Client: The target is a lipocalin-like domain-containing protein from Flavobacteriaceae.

Target sequence: MGNLIYKLFLIVILSLTFTSCNNDDDKNDLESLNGDYSGTFTVVYLNGDTFSNAVTLSFNEGKNYKSSGNGNNNDFYPAGGSGPYEMRNSKITFSDNNIWLAHFDWNLILSGEYGYSINGNELNIFANRTEFGLYKYELLK

Starting minibinder sequence: EEYVEVNDEDVLGERVEVPDFPPDKVTDVELLRDANGNPEYLLTLESGLEVRARPGVLLKKVQ

Here is the predicted structure of the unmutated complex.
Amino acid sequence: MGNLIYKLFLIVILSLTFTSCNNDDDKNDLESLNGDYSGTFTVVYLNGDTFSNAVTLSFNEGKNYKSSGNGNNNDFYPAGGSGPYEMRNSKITFSDNNIWLAHFDWNLILSGEYGYSINGNELNIFANRTEFGLYKYELLK
Amino acid sequence: EEYVEVNDEDVLGERVEVPDFPPDKVTDVELLRDANGNPEYLLTLESGLEVRARPGVLLKKVQ
């Protein structure tokens, strides 16, 4: 009785040594990102107020992104953003290459590091900006 | 057409295109940090307009 359990335990231990996580998760996510998305940009401010507006976002072959926005003229609407992006450590980092008016909430630009989740054709991108609130993109392909 | 890089040396004094506004001259350049600690430049323009861009962004020059 004890010998069989011991042998089964050893087999389980050896199996664990061969279950290496490959790094395909970022590559698969990079490939599944490509395309054109539309949905809702939402800000939840620290006081609990929420604002939501329509947004588009496209990814081009792991090189560049482009997001729609109202440009520099509205403090409560997505401002947009475009440039290269990369995925690392379960984050997307957007590098915006544009010039912007300085007087609005800079977190309305899709730039910098965001968390994300992909579930089929759903893409969620989010950041908690400690001094400002929660910034979310809820998108469908 | 000719471009200038946003940094603390090259863009100061240049007249550049500004989206949705007339071309304008950069009169001050300040290095700041965004909410994530990443560097950004704040540019003050001759008109009094303030704009920002990441280091290395290329702006189109005008005469």

Consultant: All structures and binding effects here are computed predictions, not measurements.

Client: What does the binder swap Arg52Gln do?

Consultant: Predicted affinity stays about the same. Position 52 lies in the binder's fifth strand, where either residue makes a backbone-to-backbone hydrogen bond with target Trp100 and rests against target Trp106. Glutamine gives up arginine's packing against Trp100, apparently at little net cost. The starting design remains the running best.

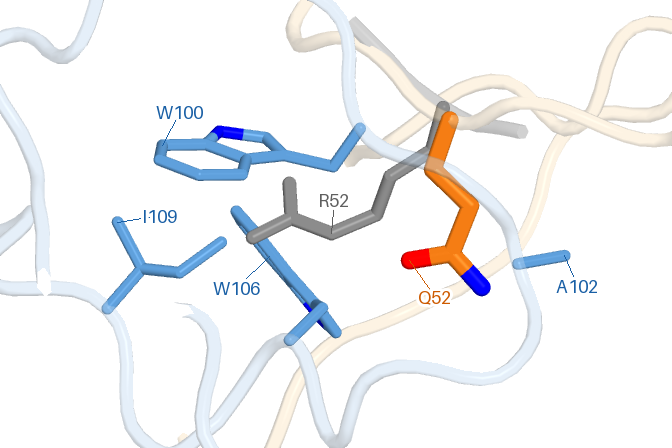
Arg52Gln, with the old side chain in gray, the new one in orange, and target residues including Trp100, Ala102 and Trp106 in blue. Each close-up shows one of several predicted models, with close polar atoms joined by dashes; the text follows the consensus of the predictions, so the two can differ.

Client: What about reversing a charge on the same strand, with Glu50Arg?

Consultant: This variant ranks about level with the running best and is not kept. Both residues hydrogen-bond to target Ala102 backbone to backbone. That bond uses no side-chain atoms, which probably explains why either charge is tolerated.

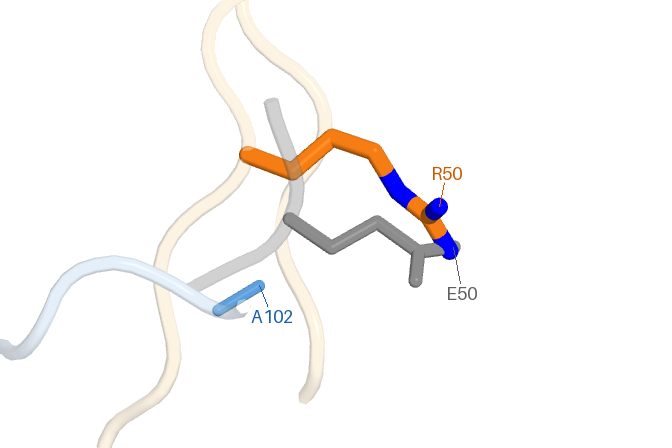
Glu50Arg beside target Ala102.

Client: How do Leu32Val and Leu43Tyr fare together?

Consultant: The pair ranks lower, so both leucines stay. In the binder's third strand, Val32 sits against target Trp106, which leucine only grazes. In the fourth, Leu43 lightly brushes target Ile99, while tyrosine finds no lasting contact. The larger ring might disturb the binder's own packing, but neither swap can be blamed separately.

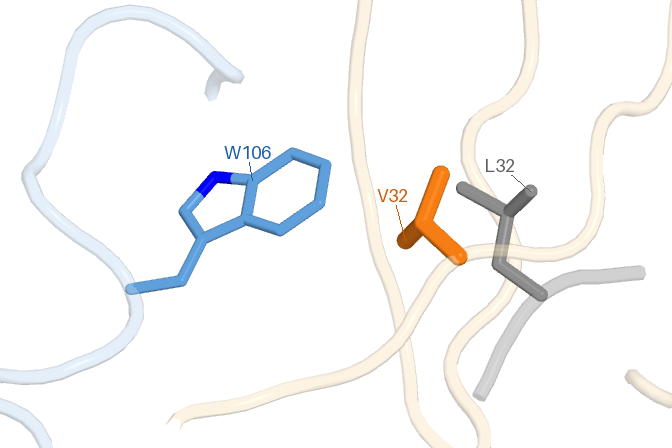
Leu32Val beside target Trp106.

Client: What happens with Asn36Ala, in a binder loop?

Consultant: It is predicted to improve binding, and this variant becomes the running best. Asparagine's hydrogen bond to target Arg129 gives way to simple packing between alanine and that arginine. Elsewhere, binder Arg52 gains a hydrogen bond to the backbone of target Ala102. A surface hydrogen bond competes with water and can be worth little, so a smaller residue that lets the binder settle may be the better trade.

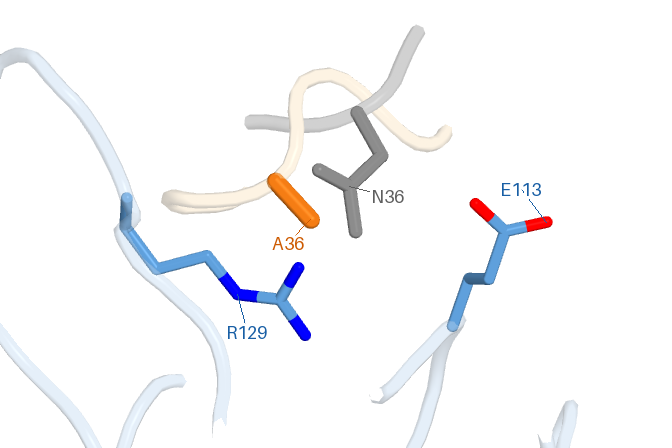
Asn36Ala with target Glu113 and Arg129.

Client: With Ala36 in place, what comes of Arg52Ile plus Ala53Phe?

Consultant: Predicted affinity decreases sharply, and neither swap is kept. In the running best, Arg52 hydrogen-bonds to the target backbone at Trp100 and Ala102 and leans on target Trp106, while Ala53 meets target Ile99. The variant cannot be placed on the target with confidence, so its contacts are unknown. Crowding along the fifth strand is plausible, though the two effects cannot be separated.

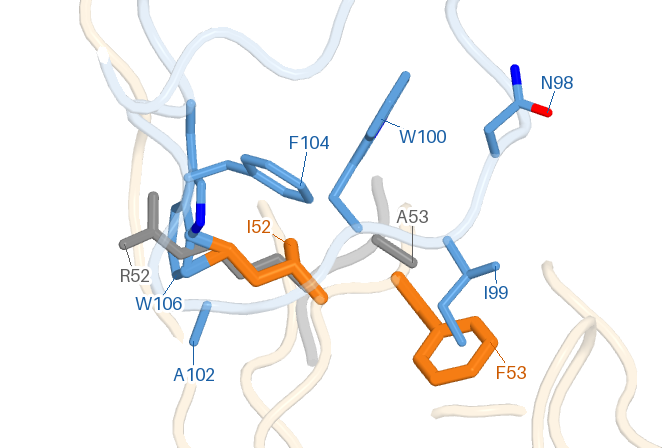
Arg52Ile and Ala53Phe with target residues including Ile99, Trp100, Ala102 and Trp106.

Client: And Glu40Trp, in the fourth strand?

Consultant: That ranks lower, leaving the running best unchanged. Tryptophan lies against target Trp106, as glutamate does, but binder Leu32 loses its contact with Trp106 and binder Ala35 loses its contact with target Arg129. The bulky ring seems to displace its neighbors without finding a new partner.

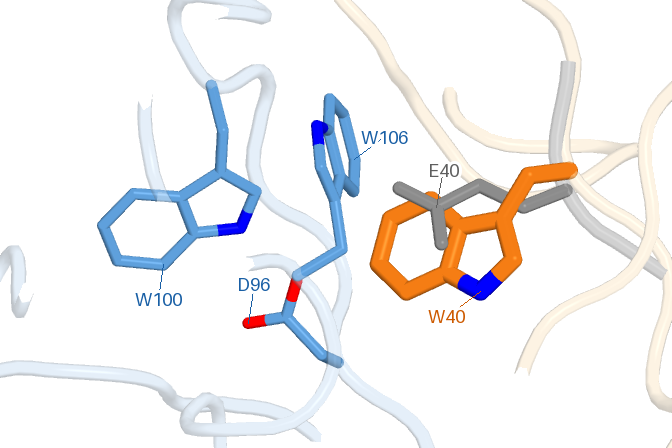
Glu40Trp with target Asp96, Trp100 and Trp106.

Client: What does Ala53Asn do on its own?

Consultant: It is predicted to impair binding severely, so alanine stays. Both residues touch target Ile99, and the contacts alone do not explain the drop. One possibility is that a larger, polar amide fits poorly beside that hydrophobic side chain, shedding water without gaining a hydrogen bond to the target.

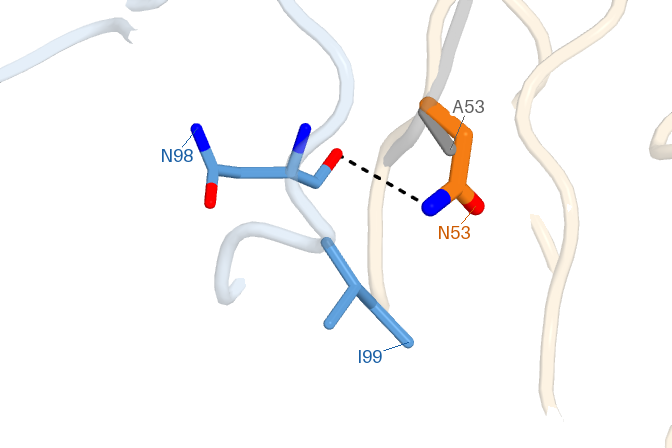
Ala53Asn beside target Asn98 and Ile99.

Client: How does Arg52Gln fare on the design that carries Ala36?

Consultant: Here it ranks higher, and Gln52 joins Ala36 in the running best. The backbone pairing with target Trp100 and the contact with target Trp106 persist. Arginine's hydrogen bond and packing with target Ala102 disappear, while glutamine adds packing against Trp100.

The same swap is neutral in the starting design, which differs only at position 36. Ala36 may therefore seat the binder in a way that suits the shorter, uncharged side chain. A swap's value can depend on the rest of the sequence.

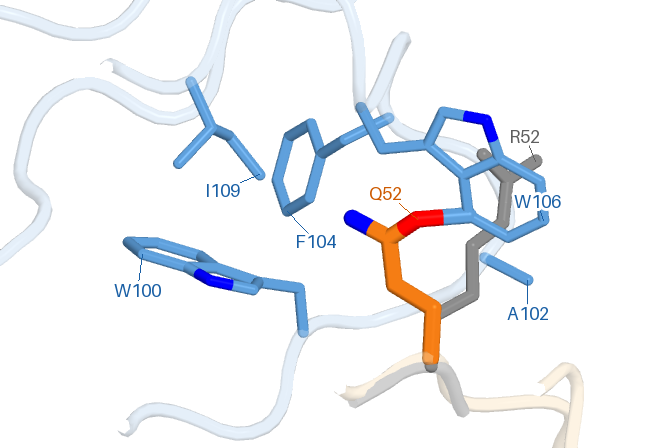
Arg52Gln with target residues including Trp100, Ala102, Phe104 and Trp106.

Client: What about Arg54Pro, in the loop after that strand?

Consultant: Predicted affinity decreases, and Arg54 is retained. Arginine hydrogen-bonds to target Ser111, whereas proline simply rests against target Asn97. Binder Glu40 also loses touch with target Trp106, and binder Val51 with target Trp100. Proline cannot donate a hydrogen bond and restricts the backbone, which may shift the nearby strands.

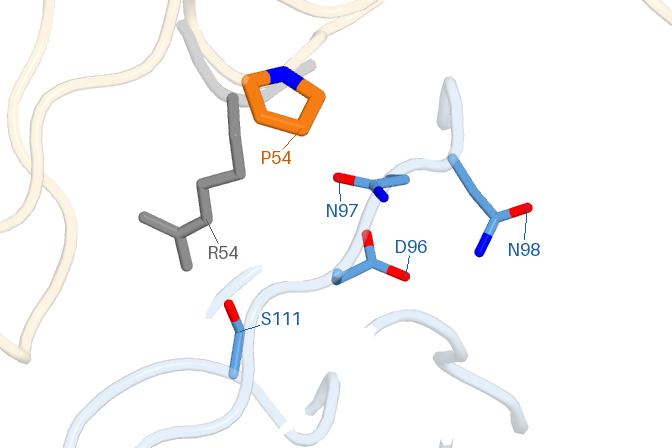
Arg54Pro with target Asp96, Asn97, Asn98 and Ser111.

Client: Suppose Asp28Lys and Glu40Arg come in together.

Consultant: Predicted affinity increases, and both enter the running best. Position 28, in the binder's third strand, has no consistent target contact before or after. Arg40 lies against target Trp106, as glutamate does. The differences appear elsewhere: binder Asp34 now touches and hydrogen-bonds to Trp106, and binder Gln52 bonds to the backbone of target Leu101. In exchange, binder Leu32 leaves Trp106, and binder Arg54 loses its bond to target Ser111.

Arg40 might help orient the oppositely charged Asp34, but both swaps also make the binder's charge more positive, and neither can take the credit alone.

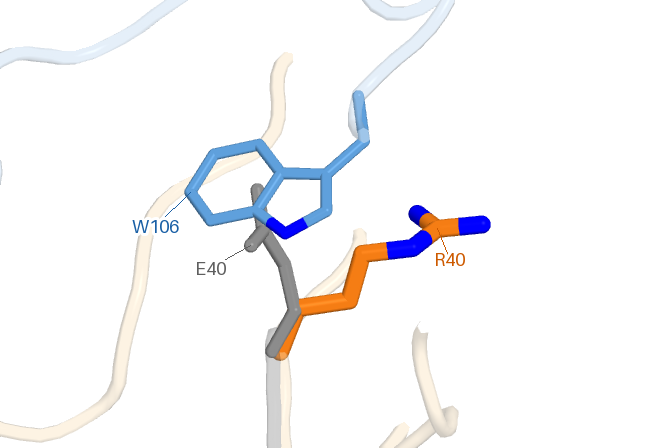
Glu40Arg beside target Trp106.

Client: Back at position 36, what is the effect of Ala36Tyr?

Consultant: The variant ranks far lower and is set aside. Tyrosine keeps alanine's contact with target Arg129 and also reaches target Tyr135, but binder Ala35 comes away from Arg129. The ring may push this loop out of its preferred position, costing more than the added contact returns.

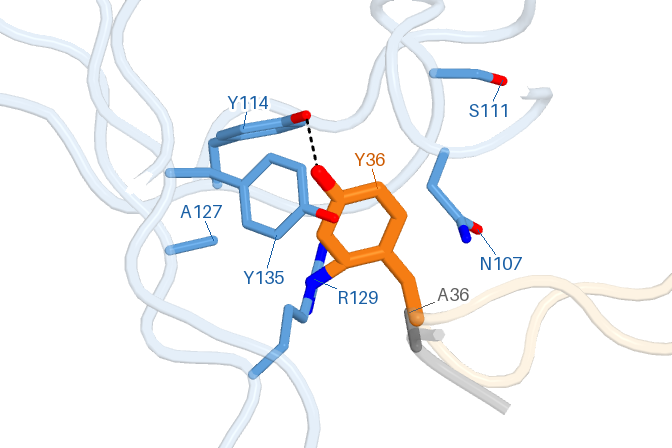
Ala36Tyr with target residues including Asn107, Arg129 and Tyr135.

Client: And Ala36Glu combined with Val57Ser?

Consultant: Together they are predicted to impair binding greatly, so the running best stands. Glu36 still touches target Arg129 and adds a salt bridge to it. In the sixth strand, Val57 sits against target Asn97, while serine only skims that residue and target Asp96. Binder Asp34 loses its hold on target Trp106, and binder Ala35 its contact with Arg129. A displaced loop, the loss of valine's packing, or both could be responsible; the new salt bridge does not make up the difference.

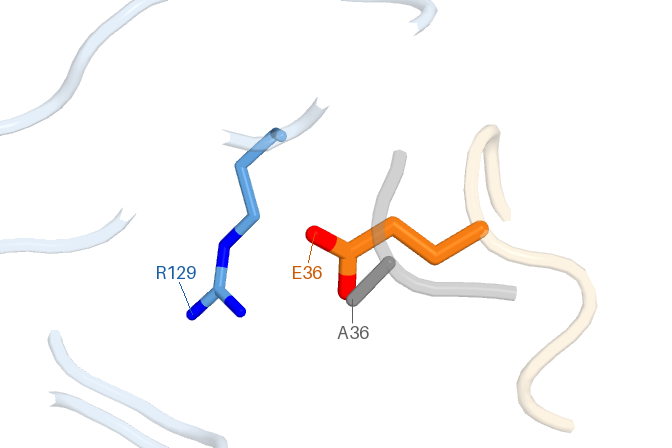
Ala36Glu beside target Arg129.

Client: How does Asp34Ser compare?

Consultant: There is essentially no change in rank, and Asp34 stays. Serine, in the third strand, gives up aspartate's hydrogen bond and packing with target Trp106. Binder Ala35 also loses its contacts with target Asn107 and Arg129. However, the backbone of binder Asn38 picks up a hydrogen bond to Trp106, which may compensate and suggests that this region has more than one workable arrangement.

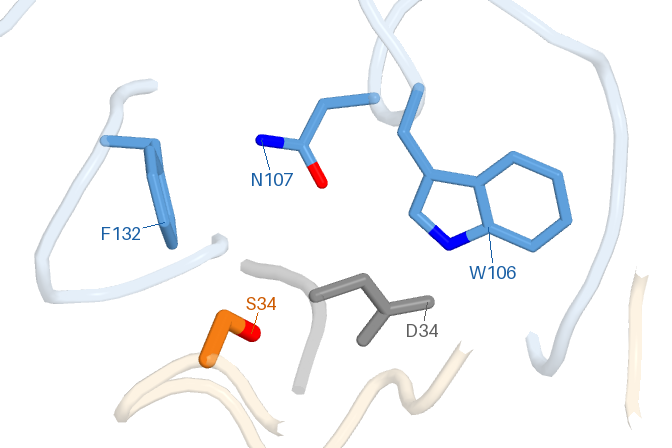
Asp34Ser with target Trp106, Asn107 and Phe132.

Client: What about the neighboring loop swap, Ala35Gln?

Consultant: Predicted binding is about the same, so the swap is not carried forward. Both residues use their backbone to hydrogen-bond with target Asn107, and both touch Asn107 and target Phe132. Glutamine exchanges alanine's contact with target Arg129 for a hydrogen bond to target Tyr135, seemingly an even trade.

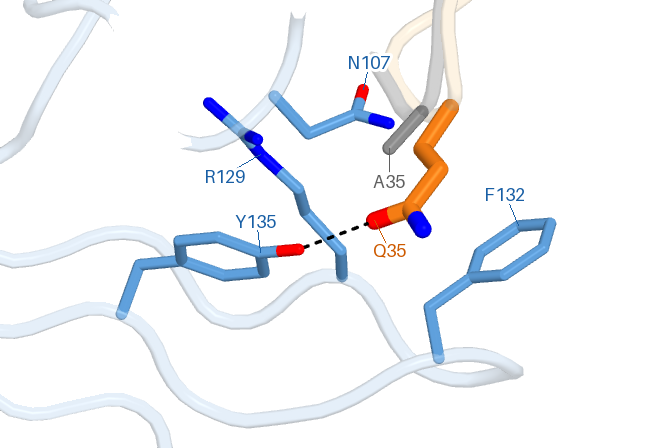
Ala35Gln with target Asn107, Arg129, Phe132 and Tyr135.

Client: What happens with Phe21Lys and Gln52Arg together?

Consultant: Predicted affinity decreases steeply, and both are discarded. Phe21, in a binder loop, offers a hydrophobic face to target Leu101, which lysine hardly reaches. Arg52 preserves the backbone pairing with target Trp100 but lacks glutamine's packing there and its hydrogen bonds to the target backbone at Leu101 and Phe104.

Binder Leu49 also leaves Leu101, and binder Asp34 releases target Trp106, although binder Leu32 regains Trp106 and binder Arg40 bonds to target Ser111. Uncovering Leu101 is a likely cost, but undoing the earlier gain at position 52 may matter too.

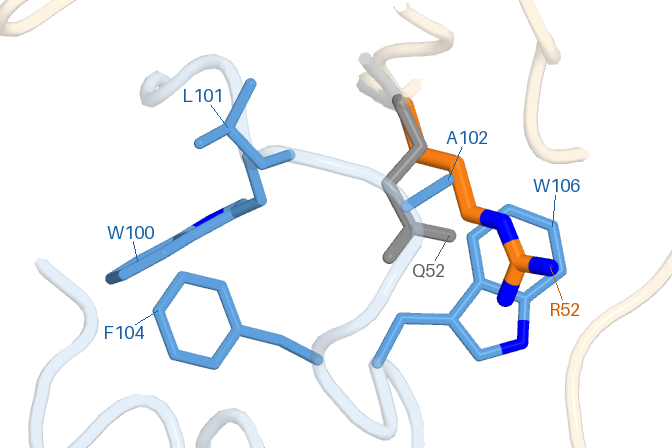
Gln52Arg with target Trp100, Leu101, Ala102, Phe104 and Trp106.

Client: How does Arg40Phe do?

Consultant: It ranks much lower than the running best, which keeps Arg40. Phenylalanine still meets target Trp106, but binder Asp34 loses its hydrogen bond to that residue. Binder Arg54 switches its bonds from target Asn97 and the backbone of target Asp96 to target Ser111. Taken with Glu40Trp, this suggests that a flexible, polar side chain suits position 40 better than a rigid ring, even beside a tryptophan.

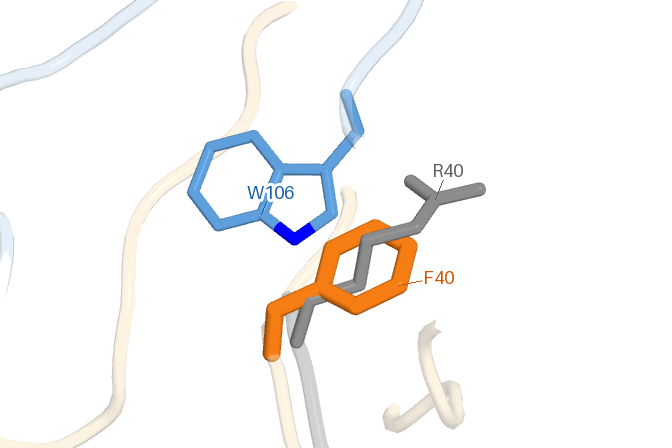
Arg40Phe beside target Trp106.

Client: What is the prediction for Ala53Arg?

Consultant: A large decrease in predicted affinity, so the swap is dropped. In the running best, alanine makes only glancing contact with target Asn98, Ile99 and Trp106. Arginine presses against Asn98 and Ile99 and hydrogen-bonds to the backbone of target Asn97, gains that do not account for the result. Since asparagine also fares badly here, as does phenylalanine within a pair of swaps, limited room is a reasonable inference.

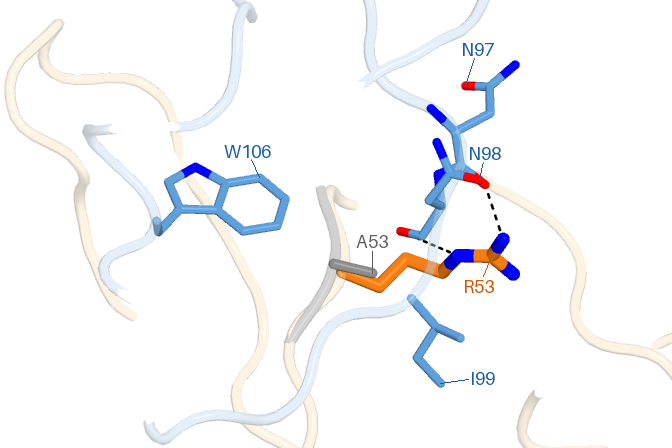
Ala53Arg with target Asn97, Asn98, Ile99 and Trp106.

Client: Which design ranks highest overall?

Consultant: The one carrying Asp28Lys, Asn36Ala, Glu40Arg and Arg52Gln. It ranks far higher than the start, and its interface is predicted with confidence.

Its sequence is: EEYVEVNDEDVLGERVEVPDFPPDKVTKVELLRDAAGNPRYLLTLESGLEVQARPGVLLKKVQ

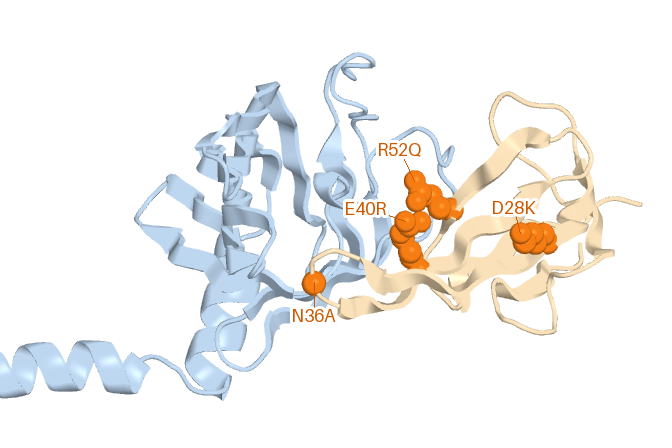
The whole final complex, with the target in pale blue, the binder in pale orange, and side chains that differ from the start as orange spheres.

Client: So what does this target want from a binder?

Consultant: The predictions favor a strand that pairs with the target's loop, joining the backbone of binder positions 50 and 52 to that of target Ala102 and Trp100. Position 50 accepts glutamate or arginine. At 52, glutamine is preferred to arginine once Ala36 is present.

Hydrophobic side chains surround that pairing: binder Pro19, Val51 and Leu59 cover target Ile99, while binder Phe21, Leu49 and Val51 cover target Leu101. Binder Val57 rests on target Asn97. Their roles are inferred mostly from contacts, since none is swapped alone.

Around target Trp106, the predictions favor flexible, polar residues, such as binder Arg40, which arrives together with Lys28, and binder Arg54, which also hydrogen-bonds to target Asp96 and Asn97. Alanine is favored at binder position 36, against target Arg129, and at position 53, near target Ile99. Binder positions 34 and 35 are more forgiving, accepting serine and glutamine respectively.

They disfavor larger residues at 36 and 53, aromatic rings at 40 and proline at 54, and they suggest caution with polar replacements at 21 and 57. An added hydrogen bond or salt bridge is no guarantee of higher predicted affinity, so judge each swap by what happens across the whole interface.